# Fitting a minibinder to a winged helix-turn-helix regulator

How does a small protein cover a surface that mixes oily helical side chains, polar and charged groups, and an exposed strand? Nonpolar surfaces need matching shapes, while polar groups taken out of water need new partners. This is the problem posed by our target, a winged helix-turn-helix transcriptional regulator from Actinomycetes.

Target sequence, possibly one domain of the protein: MLTLTLKHLQRSGLVDRTAYAEVPPRVEYSLTGLGASLLSAIEHLAAWSSEHRTEVRRQQDAYDKSATRSA

Starting minibinder, 81 residues long: SEEEFRKELVRRLFLILALYRRARGLRGDPKAKREQEDLLEFLASFAGFSEEEKRRLREFVAAAESAEDIEFVFDAEALLQ

Predicted starting complex, target first:
């Protein structure tokens, strides 16, 4: 379903689609300015997730132990 | 539904990221791969993905990384300014 998801990104103004009349036909997708701003946010989340992975896992383990029914 | 909307947003985010990293030549980079997996686990858990749905998301990302019929162009210098 890559094509469907790409259509949704295009519909939201996040990517542009350019078709070239070649043989075989060539289609390119590029980020819009809006798409670039979203990518910046995604990159921030990726960095945050990697930086805090161990601490988040530690907190999840602690919660699971305290939230586990003592039954 | 709200849950399906959140899951669709996660798929869209990962498509952008996968295509961007492919365009950067980072497809085989272990650090980039590790960062992507860490983000996937965090966001998918946040959005309520089941383990099967996470597997499908990983397959979707892998398909985006290997899809030679999709050209994604990116001007890194224009973005970073």
């Amino acid at each position: 379903m890559l094509t469907l998801t790409l259509k949704h990104l295009q519909r939201s103004g996040l990517v542009d689609r350019t078709a070239y009349a070649e043989v075989p036909p060539r289609v390119e997708y590029s980020l819009t300015g809006l798409g670039a701003s979203l990518l910046s946010a995604i990159e921030h989340l990726a960095a945050w997730s990697s930086e805090h992975r161990t601490e988040v896992r530690r907190q999840q383990d602690a919660y699971d132990k305290s939230a586990t029914r003592s039954a | 539904s709200e849950e399906e909307f959140r899951k669709e947003l996660v798929r869209r985010l990962f498509l952008i990221l996968a295509l961007y990293r492919r365009a950067r030549g980072l497809r085989g980079d272990p650090k980039a791969k590790r960062e992507q997996e860490d983000l996937l686990e965090f966001l998918a858990s946040f959005a309520g993905f089941s383990e099967e749905e996470k597997r499908r998301l990983r397959e979707f990302v892998a398909a985006a990384e290997s899809a030679e019929d999709i050209e994604f162009v990116f001007d890194a210098e224009a973005l970073l300014q």

Every structure and every effect on binding described here comes from computation, not experiment. Each candidate is made from the running best, initially the starting design, and compared with it. Residues belong to the binder unless identified as the target's.

## 1. Glu71Ser

Is the design predicted to bind worse after Glu71Ser? No, about the same, so the starting design stays.

On the binder's strand, Glu71 forms a salt bridge with target Arg26 but also sits near the negative target Glu28. Serine removes both attraction and repulsion, which may offset each other, and keeps the backbone hydrogen bond to target Tyr29. Elsewhere, Arg21 gains a salt bridge to target Glu43.

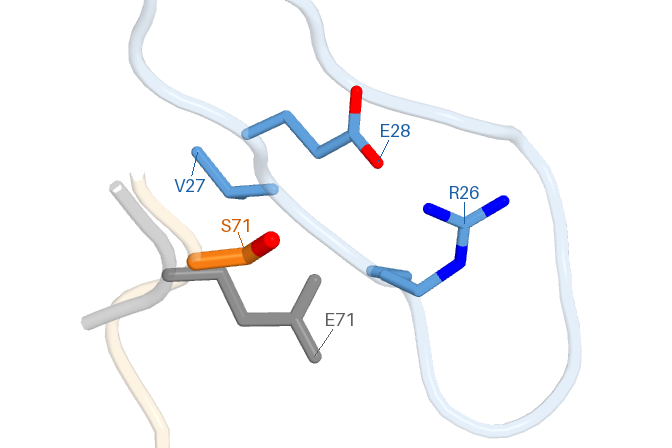
Glu71Ser, with the old side chain gray, the new one orange, and target Arg26, Val27 and Glu28 blue. Dashes in these pictures mark polar contacts in a single prediction; some don't hold up in repeat predictions, and the text doesn't count them.

## 2. Ile16Leu

Is Ile16Leu expected to raise or lower affinity? It is expected to raise it greatly, and this candidate becomes the running best.

Both isomers reach from the first helix to target Leu9 and Leu39. With leucine, Tyr20 also meets target Leu31 and Val73 gains a backbone hydrogen bond to it, while Arg12 leaves target Leu9. Moving the side-chain branch away from the backbone may let helix and strand settle more comfortably.

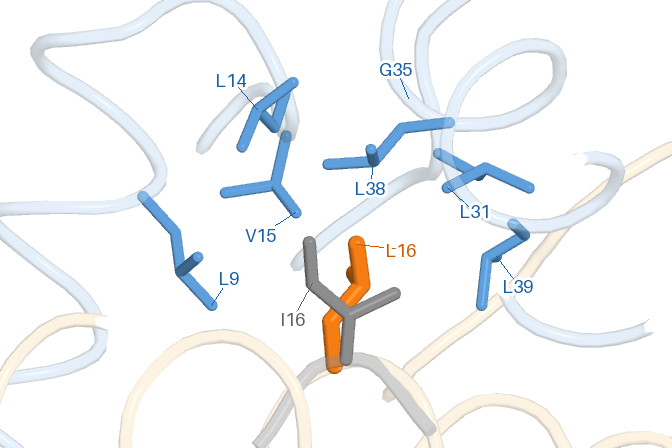
Ile16Leu among target Leu9, Leu31, Leu38 and Leu39.

## 3. Leu13Ile

Can we make Leu13Ile without a predicted loss of binding? Yes, binding should hold steady, though the substitution is not kept.

In the first helix, Leu13 touches target Leu38 and Ile42, whereas isoleucine reaches only the latter. The lost contact appears dispensable.

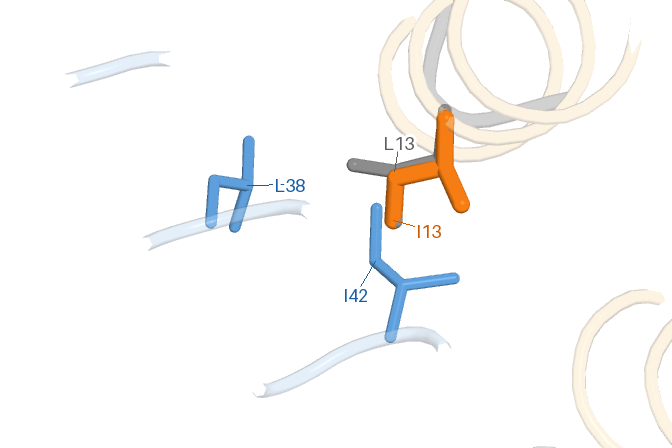
Leu13Ile beside target Leu38 and Ile42.

## 4. Arg11Met/Ala64Ile

Does Arg11Met/Ala64Ile leave predicted affinity intact? No, it drops sharply, and the pair is discarded.

Arg11 in the first helix only grazes target Thr5, as Ala64 in the third does target Leu2. No reliable bound structure emerges, and such light contacts do not explain the loss.

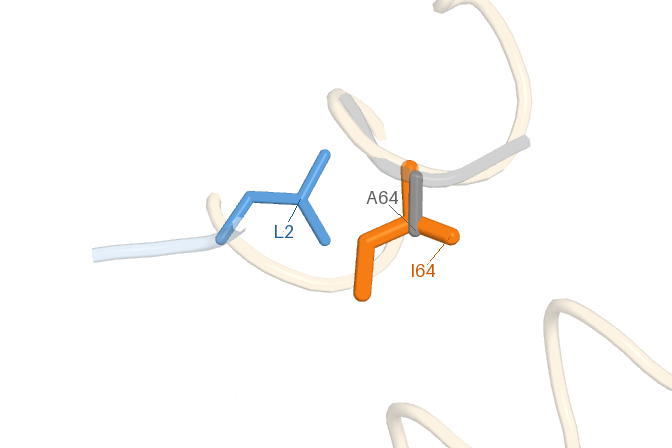
Ala64Ile beside target Leu2.

## 5. Arg12Ile/Leu16Ile/Phe42Leu/Phe72Lys

After Arg12Ile/Leu16Ile/Phe42Leu/Phe72Lys, how well is the design predicted to bind? Far less well, so the running best stands.

The new arrangement is uncertain. The set undoes the favorable Leu16, removes Arg12's hydrogen bond to target His8, and shrinks Phe42 beside target Trp48 and Val56. It also puts a charge where Phe72 lay against target Val15, Tyr29 and Leu31. Any of these could contribute.

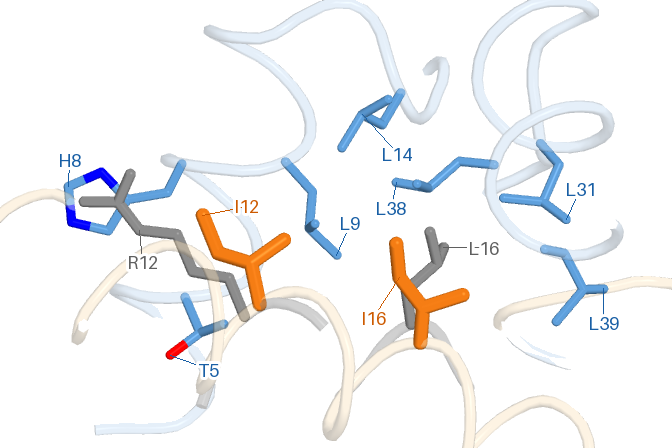
Leu16Ile and Arg12Ile near target Thr5, His8, Leu9 and Leu39.

## 6. Leu39His/Phe72Tyr

Should we expect Leu39His/Phe72Tyr to keep, gain or lose binding? A large loss is predicted, and neither substitution is kept.

Leu39 in the second helix rests on target Leu45 and Ala46, and the strand's Phe72 also has largely nonpolar partners. Added polarity may suit these patches poorly, but there is no trustworthy model of the complex to check.

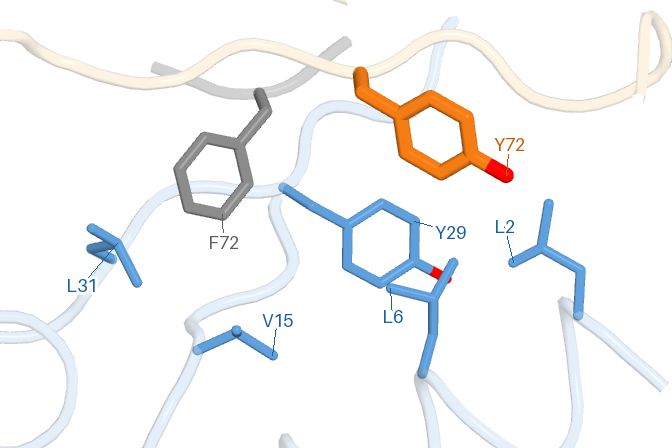
Phe72Tyr among target Val15, Tyr29 and Leu31.

## 7. Leu9Phe/Arg12Met/Ser66Thr/Phe74Val

With Leu9Phe/Arg12Met/Ser66Thr/Phe74Val, is modelled binding worse than that of the running best? No, it is better, and all four substitutions carry forward.

Met12 in the first helix gives up arginine's hydrogen bond to target His8 but lies along target Thr5, His8 and Leu9. Glu8 now hydrogen-bonds to target Thr5 and His8. Val74 preserves a loop contact with target Leu31, while positions 9 and 66 make no lasting contact. Methionine may add nonpolar packing while making room for Glu8, though its effect is not isolated.

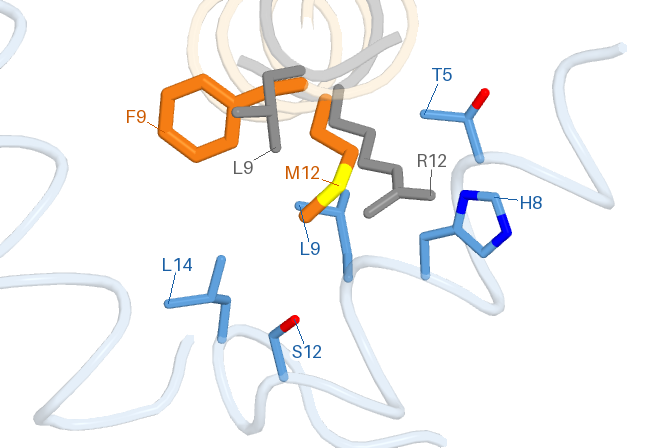
Arg12Met and Leu9Phe with target Thr5, His8 and Leu9.

## 8. Leu79Phe

Would Leu79Phe enhance or reduce computed affinity? Neither, so leucine stays.

Leu79 in the fourth helix has no consistent partner on the target. Phenylalanine reaches target Leu31 and Ala36, yet the added contact brings no clear benefit.

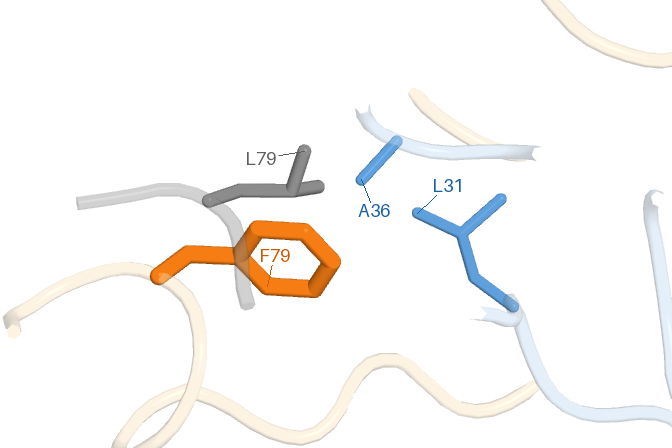
Leu79Phe beside target Leu31 and Ala36.

## 9. Leu17Ser

Can we introduce Leu17Ser and still expect comparable binding? Yes, it is predicted to stay about level, and the running best is unchanged.

Leu17 in the first helix leans on target Leu39 and Ile42, while serine merely brushes the former. This hydrophobic contact apparently contributes little.

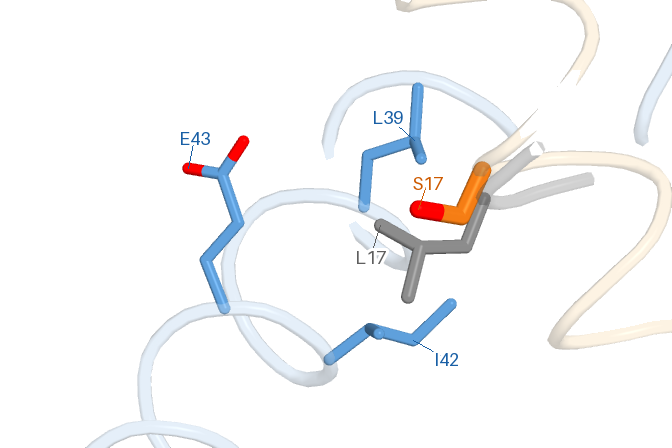
Leu17Ser near target Leu39, Ile42 and Glu43.

## 10. Leu16Phe/Asp38Glu/Ala67Ile/Val74Tyr

Is predicted affinity preserved with Leu16Phe/Asp38Glu/Ala67Ile/Val74Tyr? No, it falls steeply, and the set is dropped.

Every side chain grows: position 16 against target Leu9 and Leu39, position 38 by target Ser50 and Arg53, and loop positions 67 and 74 by target Leu2 and Leu31, respectively. Crowding is plausible, but the binder cannot be placed with confidence.

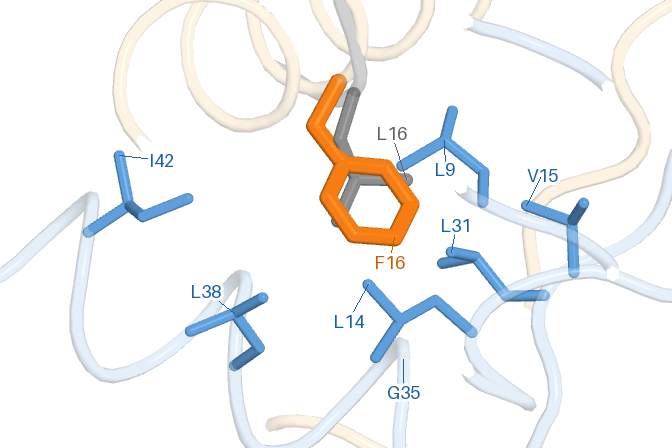
Leu16Phe among target Leu9, Leu31, Leu38 and Ile42.

## 11. Asp38Glu

How well should the design bind with Asp38Glu alone? Much less well, by prediction, so aspartate stays.

From the second helix, Asp38 nestles against target Ser49, hydrogen-bonds to target Ser50 and forms a salt bridge with target Arg53. Glutamate keeps both polar links but loses target Ser49, and Glu35 parts from target Ala47. Since the charge is unchanged, the extra methylene probably spoils the fit.

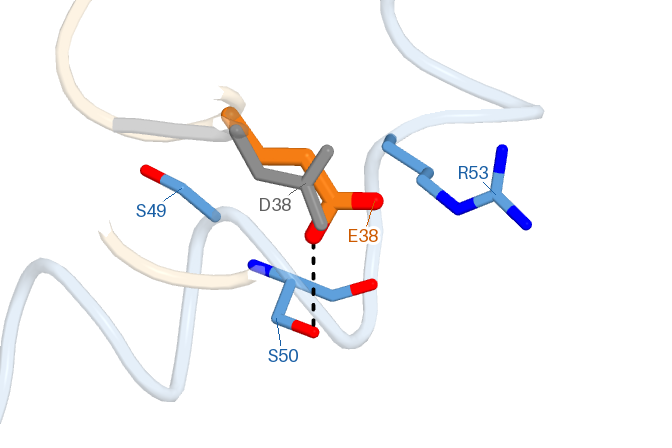
Asp38Glu beside target Ser49, Ser50 and Arg53.

## 12. Glu8Arg/Leu15Pro/Asp38Gln/Leu43Ala

Is Glu8Arg/Leu15Pro/Asp38Gln/Leu43Ala expected to keep, gain or lose binding? It is expected to lose a great deal and is set aside.

With no dependable structure, we can only infer why. Proline may distort the first helix where Leu15 meets target Thr5, Leu6 and Leu9. The other substitutions reverse Glu8's charge, neutralize Asp38 and trim Leu43, which touched target Leu45.

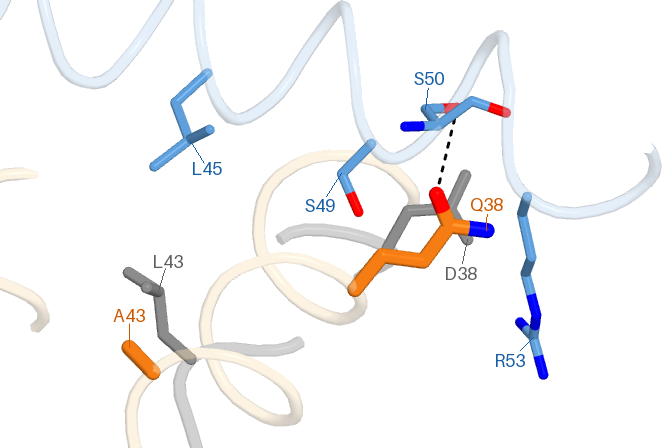
Asp38Gln and Leu43Ala with target Leu45, Ser49, Ser50 and Arg53.

## 13. Leu15Val/Ala63Gly

Does Leu15Val/Ala63Gly make for a weaker predicted binder? Yes, it does, and the pair is not adopted.

Val15 touches target Leu2 and Thr5 but misses target Leu6 and Leu9, and Glu8 loses its hydrogen bond to target Thr5. Gly63 gives up a faint contact with target Leu2. Valine's shorter reach may be responsible, although glycine could also loosen the third helix.

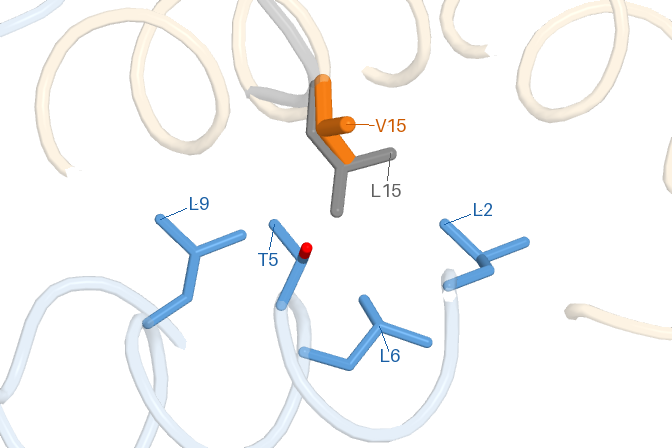
Leu15Val among target Leu2, Thr5, Leu6 and Leu9.

## 14. Leu17Tyr/Arg34Asn/Ile70Ser/Glu71Ile

Is Leu17Tyr/Arg34Asn/Ile70Ser/Glu71Ile expected to strengthen or weaken binding? It should weaken it greatly, so the running best remains.

Ser70 abandons the loop's packing against target Leu2 and Leu6. Ile71 loses the salt bridge to target Arg26 and the backbone hydrogen bond to target Tyr29. Tyr17 trades target Leu39 for target Ala46, and Asn34 loses a marginal contact. Disruption of the loop and strand is a plausible cause, though no substitution can be singled out.

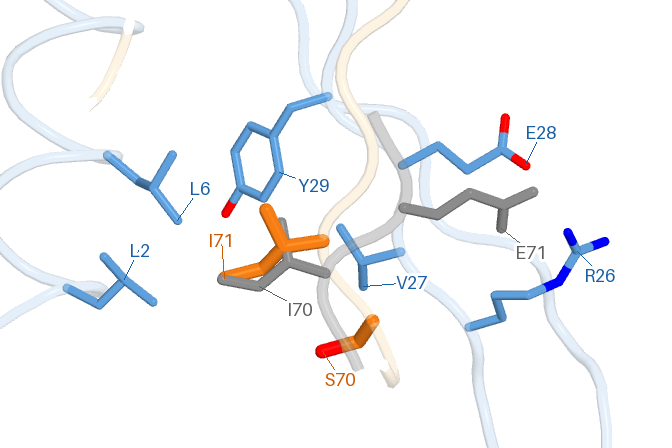
Glu71Ile and Ile70Ser with target Leu2, Leu6, Arg26 and Tyr29.

## 15. Glu8Asp/Leu13Phe/Leu15Glu/Glu35Lys

Can we make Glu8Asp/Leu13Phe/Leu15Glu/Glu35Lys at no predicted cost to binding? No, a large drop is expected, and none is retained.

The binding geometry is unresolved. Glu15 would bring charge against target Leu6 and Leu9, and the shorter Asp8 might miss its hydrogen-bond partners. Phe13 adds bulk near target Ile42, and Lys35 reverses a charge near target Ala46.

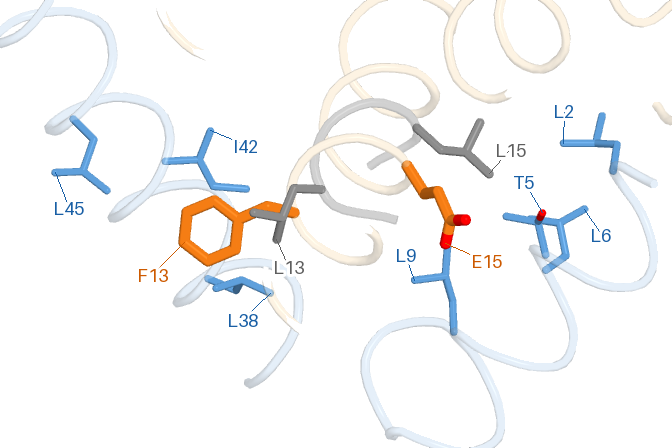
Leu15Glu and Leu13Phe with target Leu6, Leu9, Leu38 and Ile42.

## 16. Phe42His/Ala78Leu

Does Phe42His/Ala78Leu leave computed affinity intact? It actually raises it, giving a new running best.

In the second helix, His42 exchanges phenylalanine's contact with target Trp48 for a hydrogen bond to target Ser49 and packing against target Val56. In the fourth, Leu78 covers target Leu31 and Ala36, where alanine only skimmed the latter. Either substitution or both may supply the gain, which comes despite Leu43 leaving target Leu45.

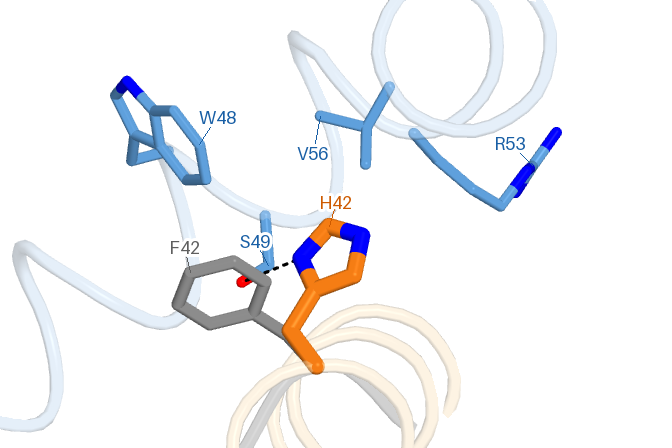
Phe42His among target Trp48, Ser49, Arg53 and Val56.

## 17. Glu71His

After Glu71His, how well is the design expected to bind? About as well as before, so glutamate stays.

Like serine earlier, histidine drops both the salt bridge to target Arg26 and the repulsion from target Glu28 while keeping the backbone bond to target Tyr29. Strand pairing seems to matter more here than side-chain charge.

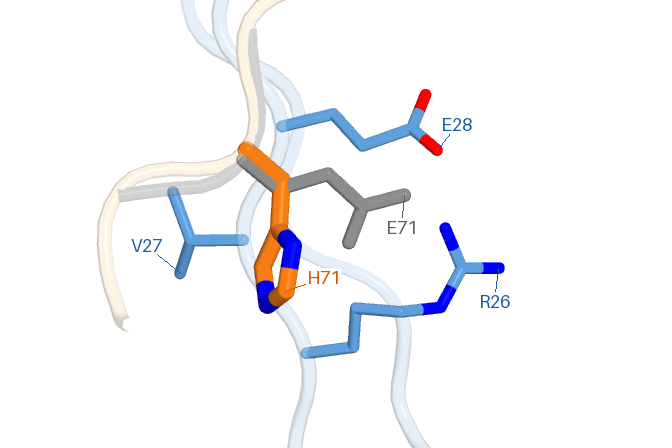
Glu71His beside target Arg26, Val27 and Glu28.

## 18. His42Tyr/Phe72Val

Should His42Tyr/Phe72Val keep, gain or lose binding in the model? It is predicted to lose heavily and is not carried forward.

Tyr42 lacks histidine's hydrogen bond to target Ser49. Val72 scarcely reaches target Tyr29 and loses target Val15 and Leu31. Separate patches loosen together, so their shares of the loss are unknown.

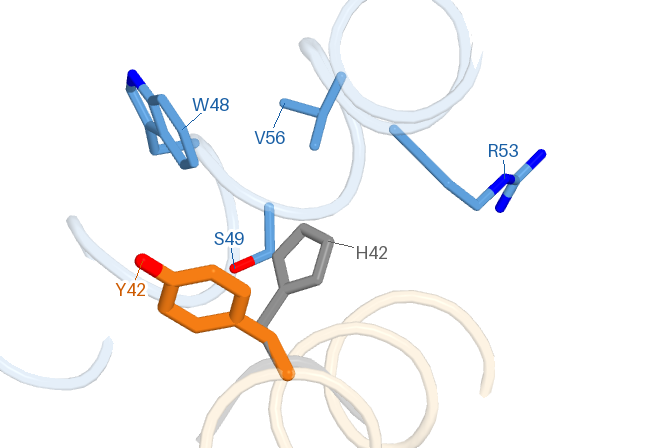
His42Tyr among target Trp48, Ser49, Arg53 and Val56.

## 19. Leu15Phe/Asp38His

After Leu15Phe/Asp38His, is predicted binding worse than that of the running best? Yes, far worse, and the pair is discarded.

Phe15 keeps leucine's partners and adds target Leu2, but Glu8 and Met12 lose hold of target Thr5. His38 forfeits the hydrogen bond to target Ser50 and the salt bridge to target Arg53. Both crowding and lost polar bonds may contribute.

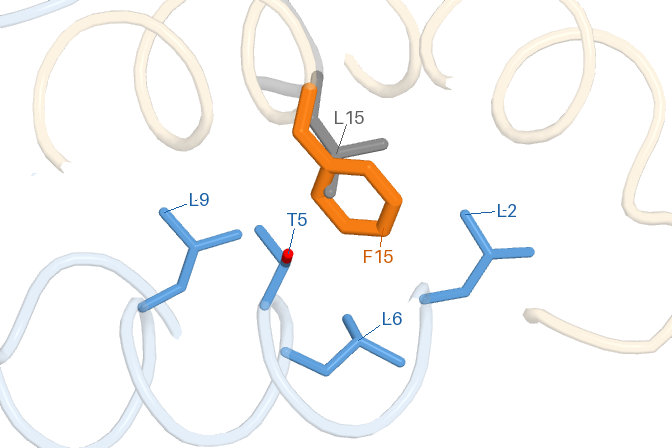
Leu15Phe among target Leu2, Thr5, Leu6 and Leu9.

## What this target wants from a binder

The overall best is candidate 16, which carries Leu9Phe/Arg12Met/Ile16Leu/Phe42His/Ser66Thr/Phe74Val/Ala78Leu. Its interface is confidently modelled, and it is predicted to bind far better than the starting design.

Final sequence: SEEEFRKEFVRMLFLLLALYRRARGLRGDPKAKREQEDLLEHLASFAGFSEEEKRRLREFVAAAETAEDIEFVVDAELLLQ

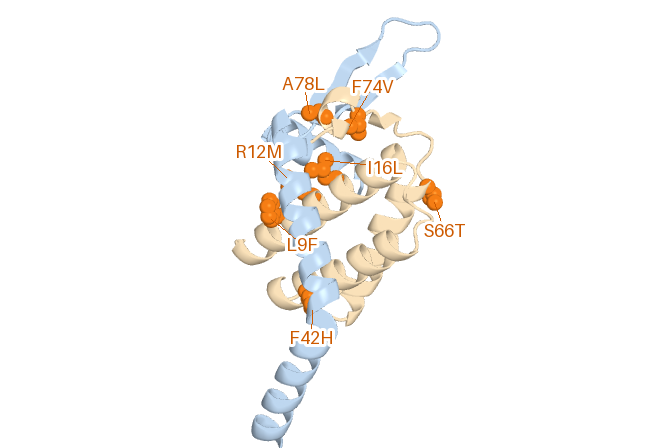
The final complex, with the target pale blue, the binder pale orange and side chains that differ from the start as orange spheres.

The predictions favor a closely fitted aliphatic face on the first helix. The clearest preference is leucine over isoleucine at position 16, against target Leu9 and Leu39. Leu15 and Met12, with Glu8 bonding to target Thr5 and His8, are supported only by combined substitutions.

At target Ser49, Ser50 and Arg53, they favor the short, acidic Asp38. The hydrogen-bonding His42 nearby and the nonpolar Leu78 on target Leu31 and Ala36 are favored as a pair. Along the strand, the best model pairs the backbone of positions 71 and 73 with target Tyr29 and Leu31, supported by hydrophobic Ile70 and Phe72.

Positions 13, 17, 71 and 79 tolerate the single substitutions tried. The predictions argue against lengthening Asp38 and, less certainly because other substitutions came along, against replacing Leu15, enlarging Leu16, or making Ile70 or Phe72 smaller or more polar.